Scientist: The target is a GAF domain-containing protein from Gammaproteobacteria, possibly just one domain of it.

Target sequence: MFNKRLLMNNISELLESLSRNSNHPQDAFSKFYEFVNETIGLKLLTLTTFDISNAVAQRVYSNMPIEYPVSGIKPIEKSTWTEIVLDNHKSFIANNIDDIAKVFSDFKLIQSLGCESVCNLPIVVDGELLGTVNCLDEENYFTAKKIKELEQIKLPAISCFLLNLLKKK

Starting nanobody: QVQLVESGGGLVQPGGSLRLSCAASGFTSNDDASIWVRQAPGKGPEWIAYIEGEDIKYRDDSTKGRFTISRDNAKNTLYLQMTSLKPEDTALYYCARPDEENNNRIYRGPGTQVTVSS

Predicted structure:
């Protein structure tokens, strides 16, 4: 059951962490994961930024850093996925491993972690994509109800991606 | 602080070859990702070739058959060897890589123009 008081307490804890002078953006990303896991619950969460002008993407956070390490830049490989998520700013959702396999070549690794569904949530401010929150869990985890709950993490995600941009200077 | 400067572009006939260079200064790591990108007038940027450590990728099979990315760590220089050039390869070519100290920053050079025409 979703608890609005728990959400507000978790938001307050995230805000306090963001305001501290610490090792940002890494600390902010880590605290963001804790916020999402305590509020919603997810097996695997990664954060990706995109530099469209240089055609590169970068994983900037992973809660499973051995399997999905933070990376240097990777080329943005044009696909149906990039059309949906990067061009049209729409979430990509797949709720079984077969649909994941059609899009993601690493589907075996995904499945080995107990994950068979994905939601790539685009984080958009002023018409500009800042990045994606990549959420993975068991088969059929991303129901219409769960997707509605994930809307509530967008503003916290925006704050973390904006902090990341501030630290890029 | 990394500075990147491309060279080796120019005017070449279809079927010709060029070797592009990207000289880097202000970095010490040999394993960071590096990428060649091109942009033709009126088109979006398009990655061509990528190297990170020993891992190499090309945009597609056509690029893989004609272009070769390589790196000389002693000279801090990234290369793109282009052969069998076609008019559609005409573009501004530039290299990009992350900052060694602030991994969130991407550096790119000003680029070198490649023009393929008769």
């Amino acid at each position: 059951m979703f608890n609005k008081r728990l959400l507000m307490n978790n938001i307050s804890e995230l805000l306090e962490s963001l305001s501290r002078n610490s090792n940002h953006p890494q600390d902010a990303f880590s605290k963001f994961y804790e916020f999402v896991n305590e509020t919603i619950g997810l097996k695997l969460l990664t954060l990706t930024t995109f530099d469209i002008s240089n055609a590169v993407a970068q994983r900037v956070y992973s809660n499973m850093p051995i399997e999905y390490p933070v990376s240097g830049i990777k080329p943005i490989e044009k696909s149906t996925w990039t059309e949906i998520v990067l061009d049209n700013h729409k979430s990509f959702i797949a709720n079984n491993i077969d649909d994941i396999a059609k899009v993601f070549s690493d589907f075996k690794l995904i499945q080995s972690l107990g994950c068979e569904s994905v939601c790539n949530l685009p984080i958009v401010v002023d018409g500009e994509l800042l990045g994606t929150v990549n959420c993975l869990d068991e088969e059929n985890y991303f129901t219409a109800k769960k997707i509605k709950e994930l809307e509530q993490i967008k503003l916290p995600a925006i704050s973390c991606f904006l902090l990341n941009l501030l630290k890029k200077k | 602080q990394v500075q990147l400067v491309e060279s080796g572009g120019g005017l070449v006939q279809p079927g010709g070859s060029l070797r592009l260079s990207c000289a880097a200064s202000g970095f010490t790591s040999n394993d960071d990702a590096s990428i060649w990108v091109r942009q033709a007038p009126g088109k979006g940027p398009e990655w061509i070739a990528y190297i990170e450590g020993e891992d190499i990728k090309y945009r597609d099979d056509s690029t893989k058959g004609r272009f070769t990315i390589s790196r000389d760590n002693a000279k801090n220089t990234l290369y793109l060897q282009m052969t069998s050039l076609k008019p559609e390869d005409t573009a501004l070519y530039y290299c990009a890589r992350p900052d060694e100290e602030n991994n969130n920053r991407i550096y790119r050079g000003p680029g070198t123009q490649v023009t393929v025409s008769s």

Numbering sequentially along each chain, where does the binder sit?

Colleague: Mainly against target residues 51 to 58 and the loop from Val70 to Glu77. All the structures and binding effects here are computed predictions, not laboratory measurements.

Scientist: The binder's Tyr58, in CDR2, has no consistent target contact. Could Tyr58Ile weaken the interaction?

Colleague: Unlikely; it is predicted to stay similar. Isoleucine makes no lasting contact either, which probably explains it. The starting design remains the current lead.

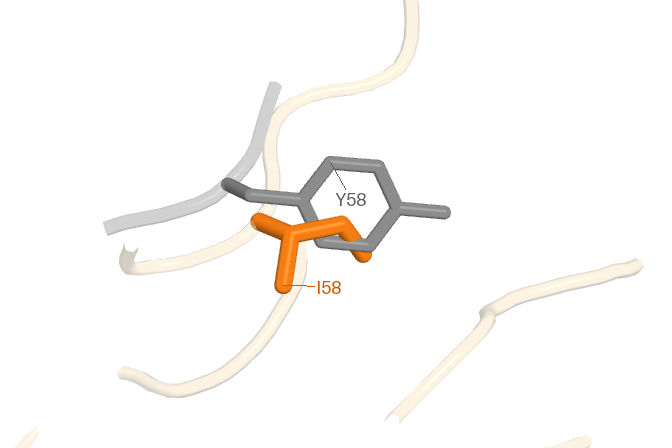
Tyr58Ile, with the old side chain gray and the new one orange; target residues, blue in close-ups, are too distant to appear. Throughout, dashed lines are the polar contacts of just the one model drawn; the discussion ignores those that don't recur across predictions.

Scientist: Ala33 in CDR1 rests against the target's Ile73. Could Ala33Trp cost the binder some grip?

Colleague: Yes, the predicted grip loosens sharply, and the binder can't be placed reliably. An indole ring probably doesn't fit where a methyl group meets Ile73.

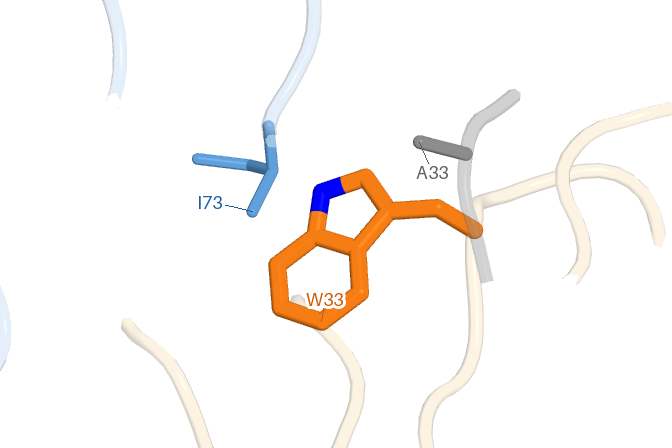
Ala33Trp beside target Ile73.

Scientist: Tyr50 in CDR2 lies against target Lys74 and Pro75 and hydrogen-bonds to that lysine. Tyr50Gln: good idea or bad idea for binding?

Colleague: Bad idea; predicted binding drops steeply, with no trustworthy arrangement left. Flexible glutamine presumably can't replace the broad ring that covers this loop.

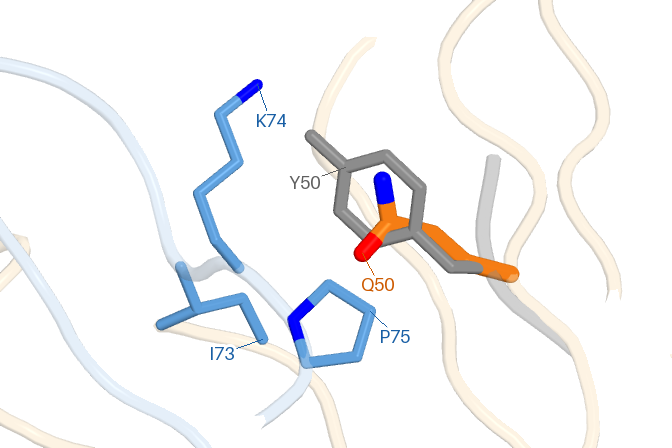
Tyr50Gln with target Ile73, Lys74 and Pro75.

Scientist: Asn104 in CDR3 hydrogen-bonds to target Asn164 and, through its backbone, to Lys168, which it also leans on. Is Asn104Tyr likely to make the binder stickier?

Colleague: No, modelled binding is about unchanged, so asparagine stays. Tyrosine keeps the backbone bond, meets target Pro25 and Val60, and bonds to Val60's backbone. Those gains may just offset losing the Asn164 bond and Lys168 packing.

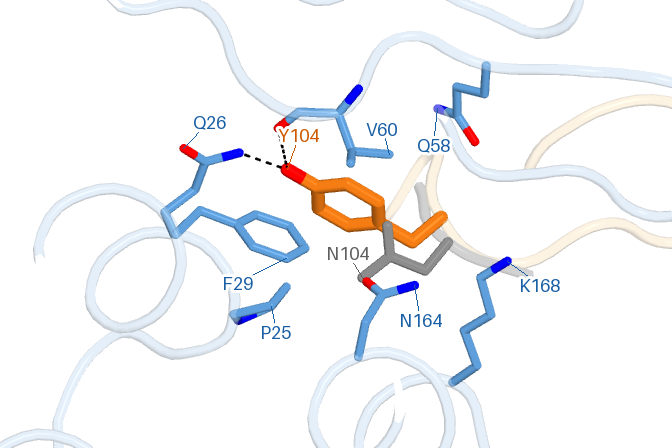
Asn104Tyr among target residues including Pro25, Val60, Asn164 and Lys168.

Scientist: Ile35 in CDR1 touches target Val56 and Pro75. Can you tell me whether Ile35Thr is likely to hurt the interaction?

Colleague: Yes, it is predicted to hurt badly, and no dependable complex emerges. Threonine is smaller and more polar, probably a poor match for that hydrophobic patch.

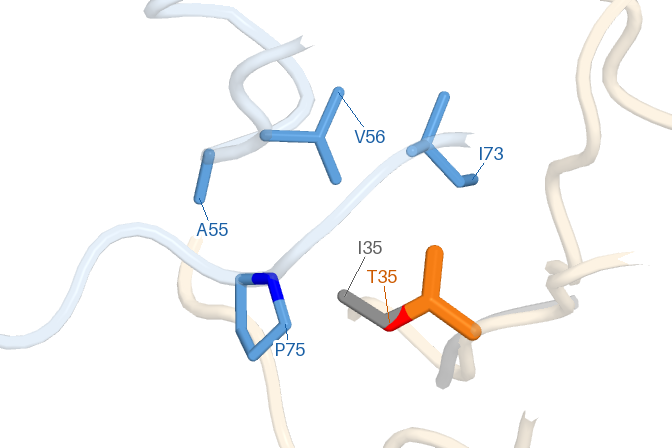
Ile35Thr with target Ala55, Val56, Ile73 and Pro75.

Scientist: Ala96 in CDR3 only grazes target Asn54 and Ile73. Does Ala96Trp push affinity up or down?

Colleague: Far down, in the prediction, and the binder's position becomes uncertain. Light contact needn't mean spare room; tryptophan likely crowds the interface.

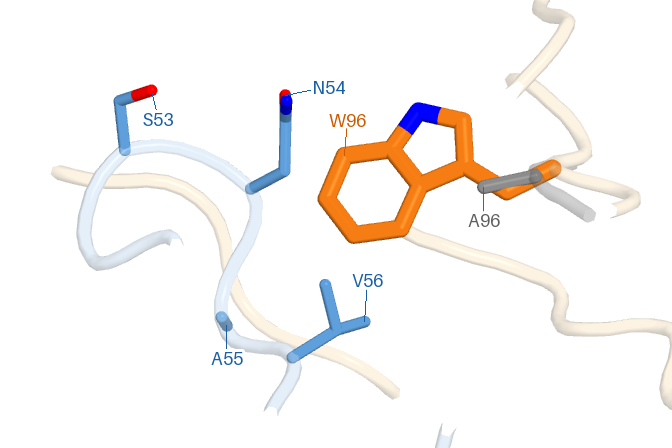
Ala96Trp near target Ser53, Asn54, Ala55 and Val56.

Scientist: Arg105 in CDR3 just brushes target Lys168. Could Arg105Val weaken the interaction?

Colleague: Unlikely; it is expected to strengthen it, and this variant becomes the current lead. Valine settles against Lys168, and its neighbours rearrange. The backbone bond to target Gln58 passes from binder Asn103 to Asn104, which gives up its bonds to Asn164 and Lys168, while binder Ile106 gains contact with Gln58. Removing a positive charge beside lysine may help, as may the rearranged loop.

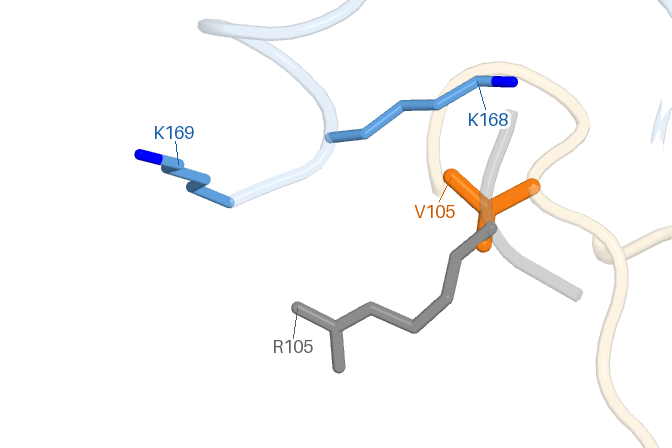
Arg105Val beside target Lys168 and Lys169.

Scientist: Pro98 in CDR3 sits against target Ile73. Could adding Pro98Asp cost some grip?

Colleague: No, the modelled grip tightens, so the mutation joins the current lead. Aspartate touches target Gly72 as well as Ile73 and hydrogen-bonds to Ile73's backbone. Elsewhere, binder Ala96 closes in on target Asn54, and binder Arg108 bonds to it. A carboxylate can accept a backbone hydrogen bond, as proline's ring cannot, which plausibly contributes.

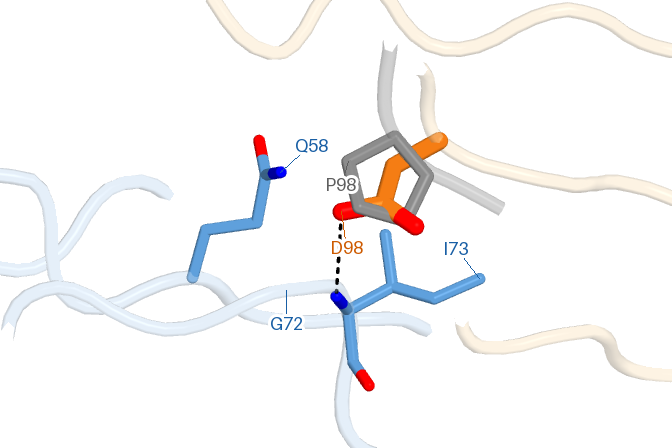
Pro98Asp with target Gln58, Gly72 and Ile73.

Scientist: Binder Tyr50 now bonds to target Ile73's backbone as well as Lys74, still covering Lys74 and Pro75. Tyr50Phe: good idea or bad?

Colleague: Neither, really. Predicted binding holds steady, and tyrosine stays. Phenylalanine touches all three residues without either hydrogen bond, while binder Ile35, Asp98 and Ile106 lose contact with target Ile73, Gly72 and Gln58, respectively. Taken with glutamine's result, this suggests the ring matters more than the hydroxyl.

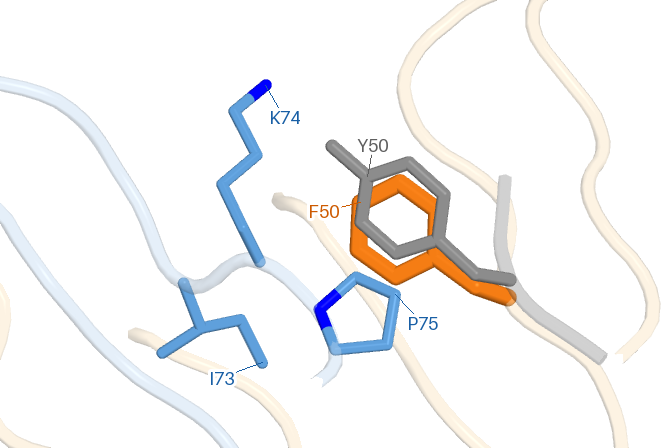
Tyr50Phe with target Ile73, Lys74 and Pro75.

Scientist: Binder Ala96 now rests against target Asn54. Is Ala96Asp likely to make the binder stickier?

Colleague: No, it is predicted to be far less sticky, with no reliable placement. Burying a charge here may be costly, and since tryptophan also fares badly, space is probably tight.

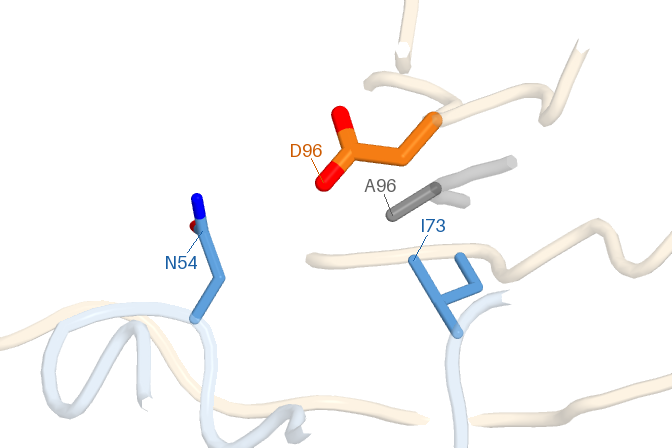
Ala96Asp near target Asn54 and Ile73.

Scientist: Binder Asn104 now has just its backbone bond to target Gln58. Is Asn104Arg likely to hurt the interaction?

Colleague: No, it is actually expected to help, and it enters the current lead. Arginine keeps that bond, lies along target Ser71 and Gly72, and hydrogen-bonds to Ser71's backbone. Its reach to that loop is the likely advantage.

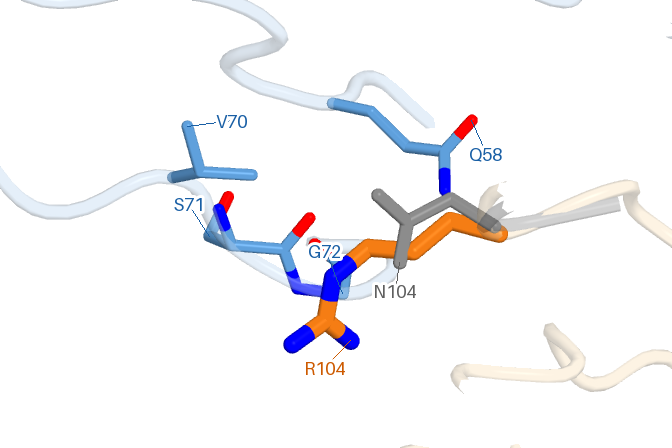
Asn104Arg with target Gln58, Val70, Ser71 and Gly72.

Scientist: Binder Ile35 currently contacts target Val56, Ile73 and Pro75. In your view, does Ile35Leu push affinity up or down?

Colleague: Down, by the prediction. Leucine keeps Val56 and Ile73 but misses Pro75. It is similarly hydrophobic, so shape appears to count too.

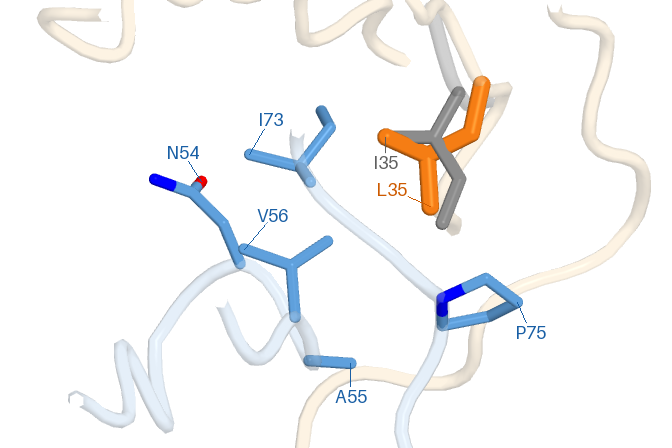
Ile35Leu among target residues including Val56, Ile73 and Pro75.

Scientist: Binder Arg104 engages target Gln58, Ser71 and Gly72. Could Arg104Glu weaken the interaction?

Colleague: Yes, the computed interaction weakens greatly. Glutamate loses those contacts, making only a backbone bond to target Lys168. Binder Ile106 also leaves Gln58, and Arg108 leaves target Asn54. A negative charge may sit poorly here, perhaps because binder Asp98 already lies against Gly72.

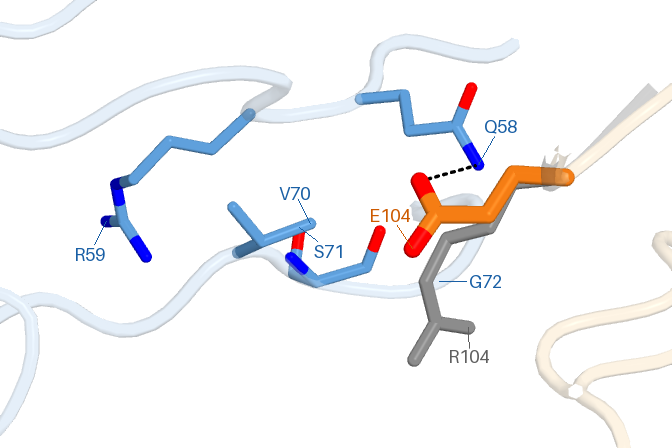
Arg104Glu with target residues including Gln58, Ser71 and Gly72.

Scientist: Starting from the same arginine and its contacts, could Arg104His cost some grip?

Colleague: No, the predicted grip stays about as before, and the current lead keeps arginine. Histidine preserves the Gln58 bond and the contact with Ser71 and Gly72, without bonding to Ser71. So covering that loop seems more important than that extra bond or a full positive charge.

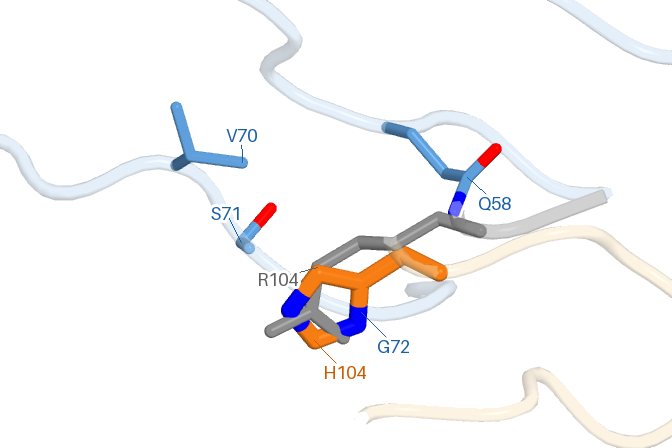
Arg104His with target Gln58, Val70, Ser71 and Gly72.

Scientist: Arg97 in CDR3 hardly reaches target Ile73. Arg97Val: good idea or bad?

Colleague: Bad idea; computed binding drops. Valine skims Ile73 just as lightly, so the contacts don't explain the loss.

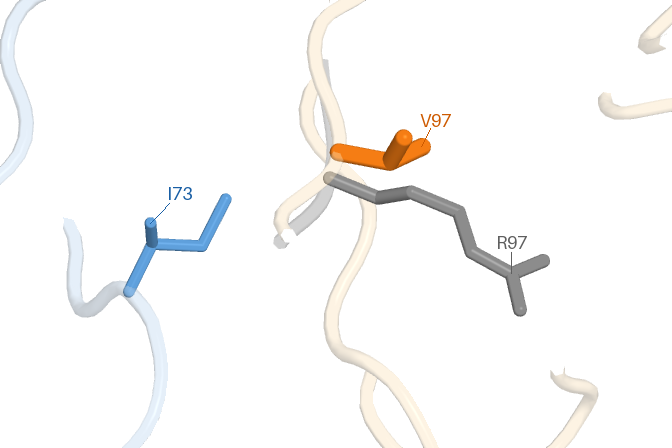
Arg97Val near target Ile73.

Scientist: Binder Asp98 now lies against target Gly72 and Ile73 without its earlier hydrogen bond. Is Asp98Gly likely to make the binder stickier?

Colleague: No, much less sticky in the prediction. Glycine only grazes Ile73, and binder Arg104 loses its Gln58 bond and its packing against Ser71 and Gly72. Both proline and aspartate offer a side chain here; glycine removes that and may leave CDR3 too flexible.

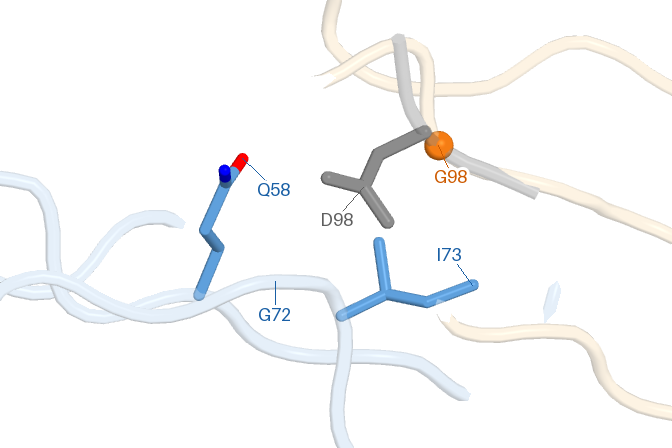
Asp98Gly with target Gln58, Gly72 and Ile73.

Scientist: Asn103 in CDR3 touches target Pro25 and hydrogen-bonds to Gln26. Does Asn103Trp move affinity up or down?

Colleague: Predicted affinity goes down. Tryptophan spreads over target Pro25, Gln26 and Phe29 and bonds to Asn164 instead of Gln26. The contacts offer no clear explanation, though the lost bond or added bulk might outweigh the broader coverage.

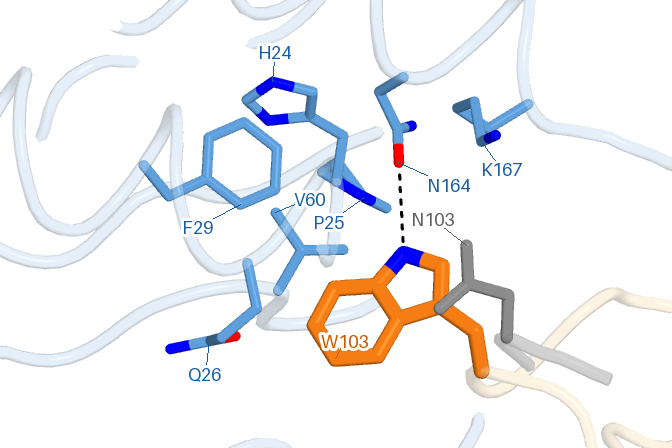
Asn103Trp among target residues including Pro25, Gln26, Phe29 and Asn164.

Scientist: Which design comes out best overall?

Colleague: Pro98Asp+Asn104Arg+Arg105Val. It is predicted to bind far better than the start, with moderate confidence in the modelled interface.

Final sequence: QVQLVESGGGLVQPGGSLRLSCAASGFTSNDDASIWVRQAPGKGPEWIAYIEGEDIKYRDDSTKGRFTISRDNAKNTLYLQMTSLKPEDTALYYCARDDEENNRVIYRGPGTQVTVSS

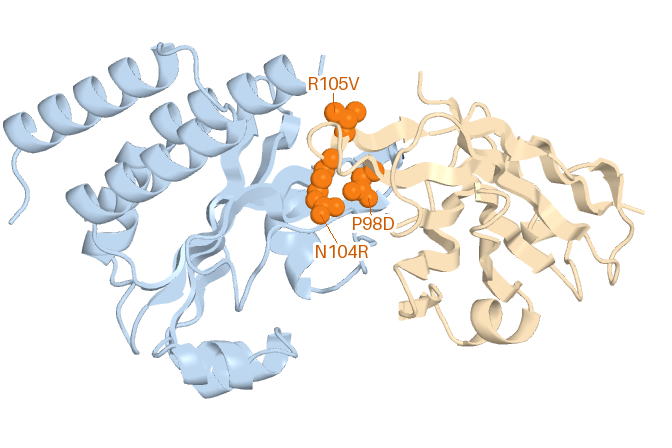
The final complex, target pale blue and binder pale orange, with the Pro98Asp+Asn104Arg+Arg105Val side chains as orange spheres.

Scientist: So what does this target want from a binder?

Colleague: The predictions favor a close fit around target Val56 and Ile73 to Pro75. On the binder, that means alanine at 33 and 96, isoleucine at 35, and an aromatic ring at 50. Binder Trp47 adds packing, and Glu52 and Lys57 form salt bridges with target Lys74 and Glu77, though no variant tests those.

In CDR3, they favor aspartate at 98 against target Gly72 and Ile73, arginine or histidine at 104 along Ser71 and Gly72, and valine at 105 beside Lys168, with binder Arg97 and Asn103 retained. They argue against bulk at 33, 96 or 103, threonine or leucine at 35, losing the ring at 50, glycine at 98, and negative charge at 96 or 104.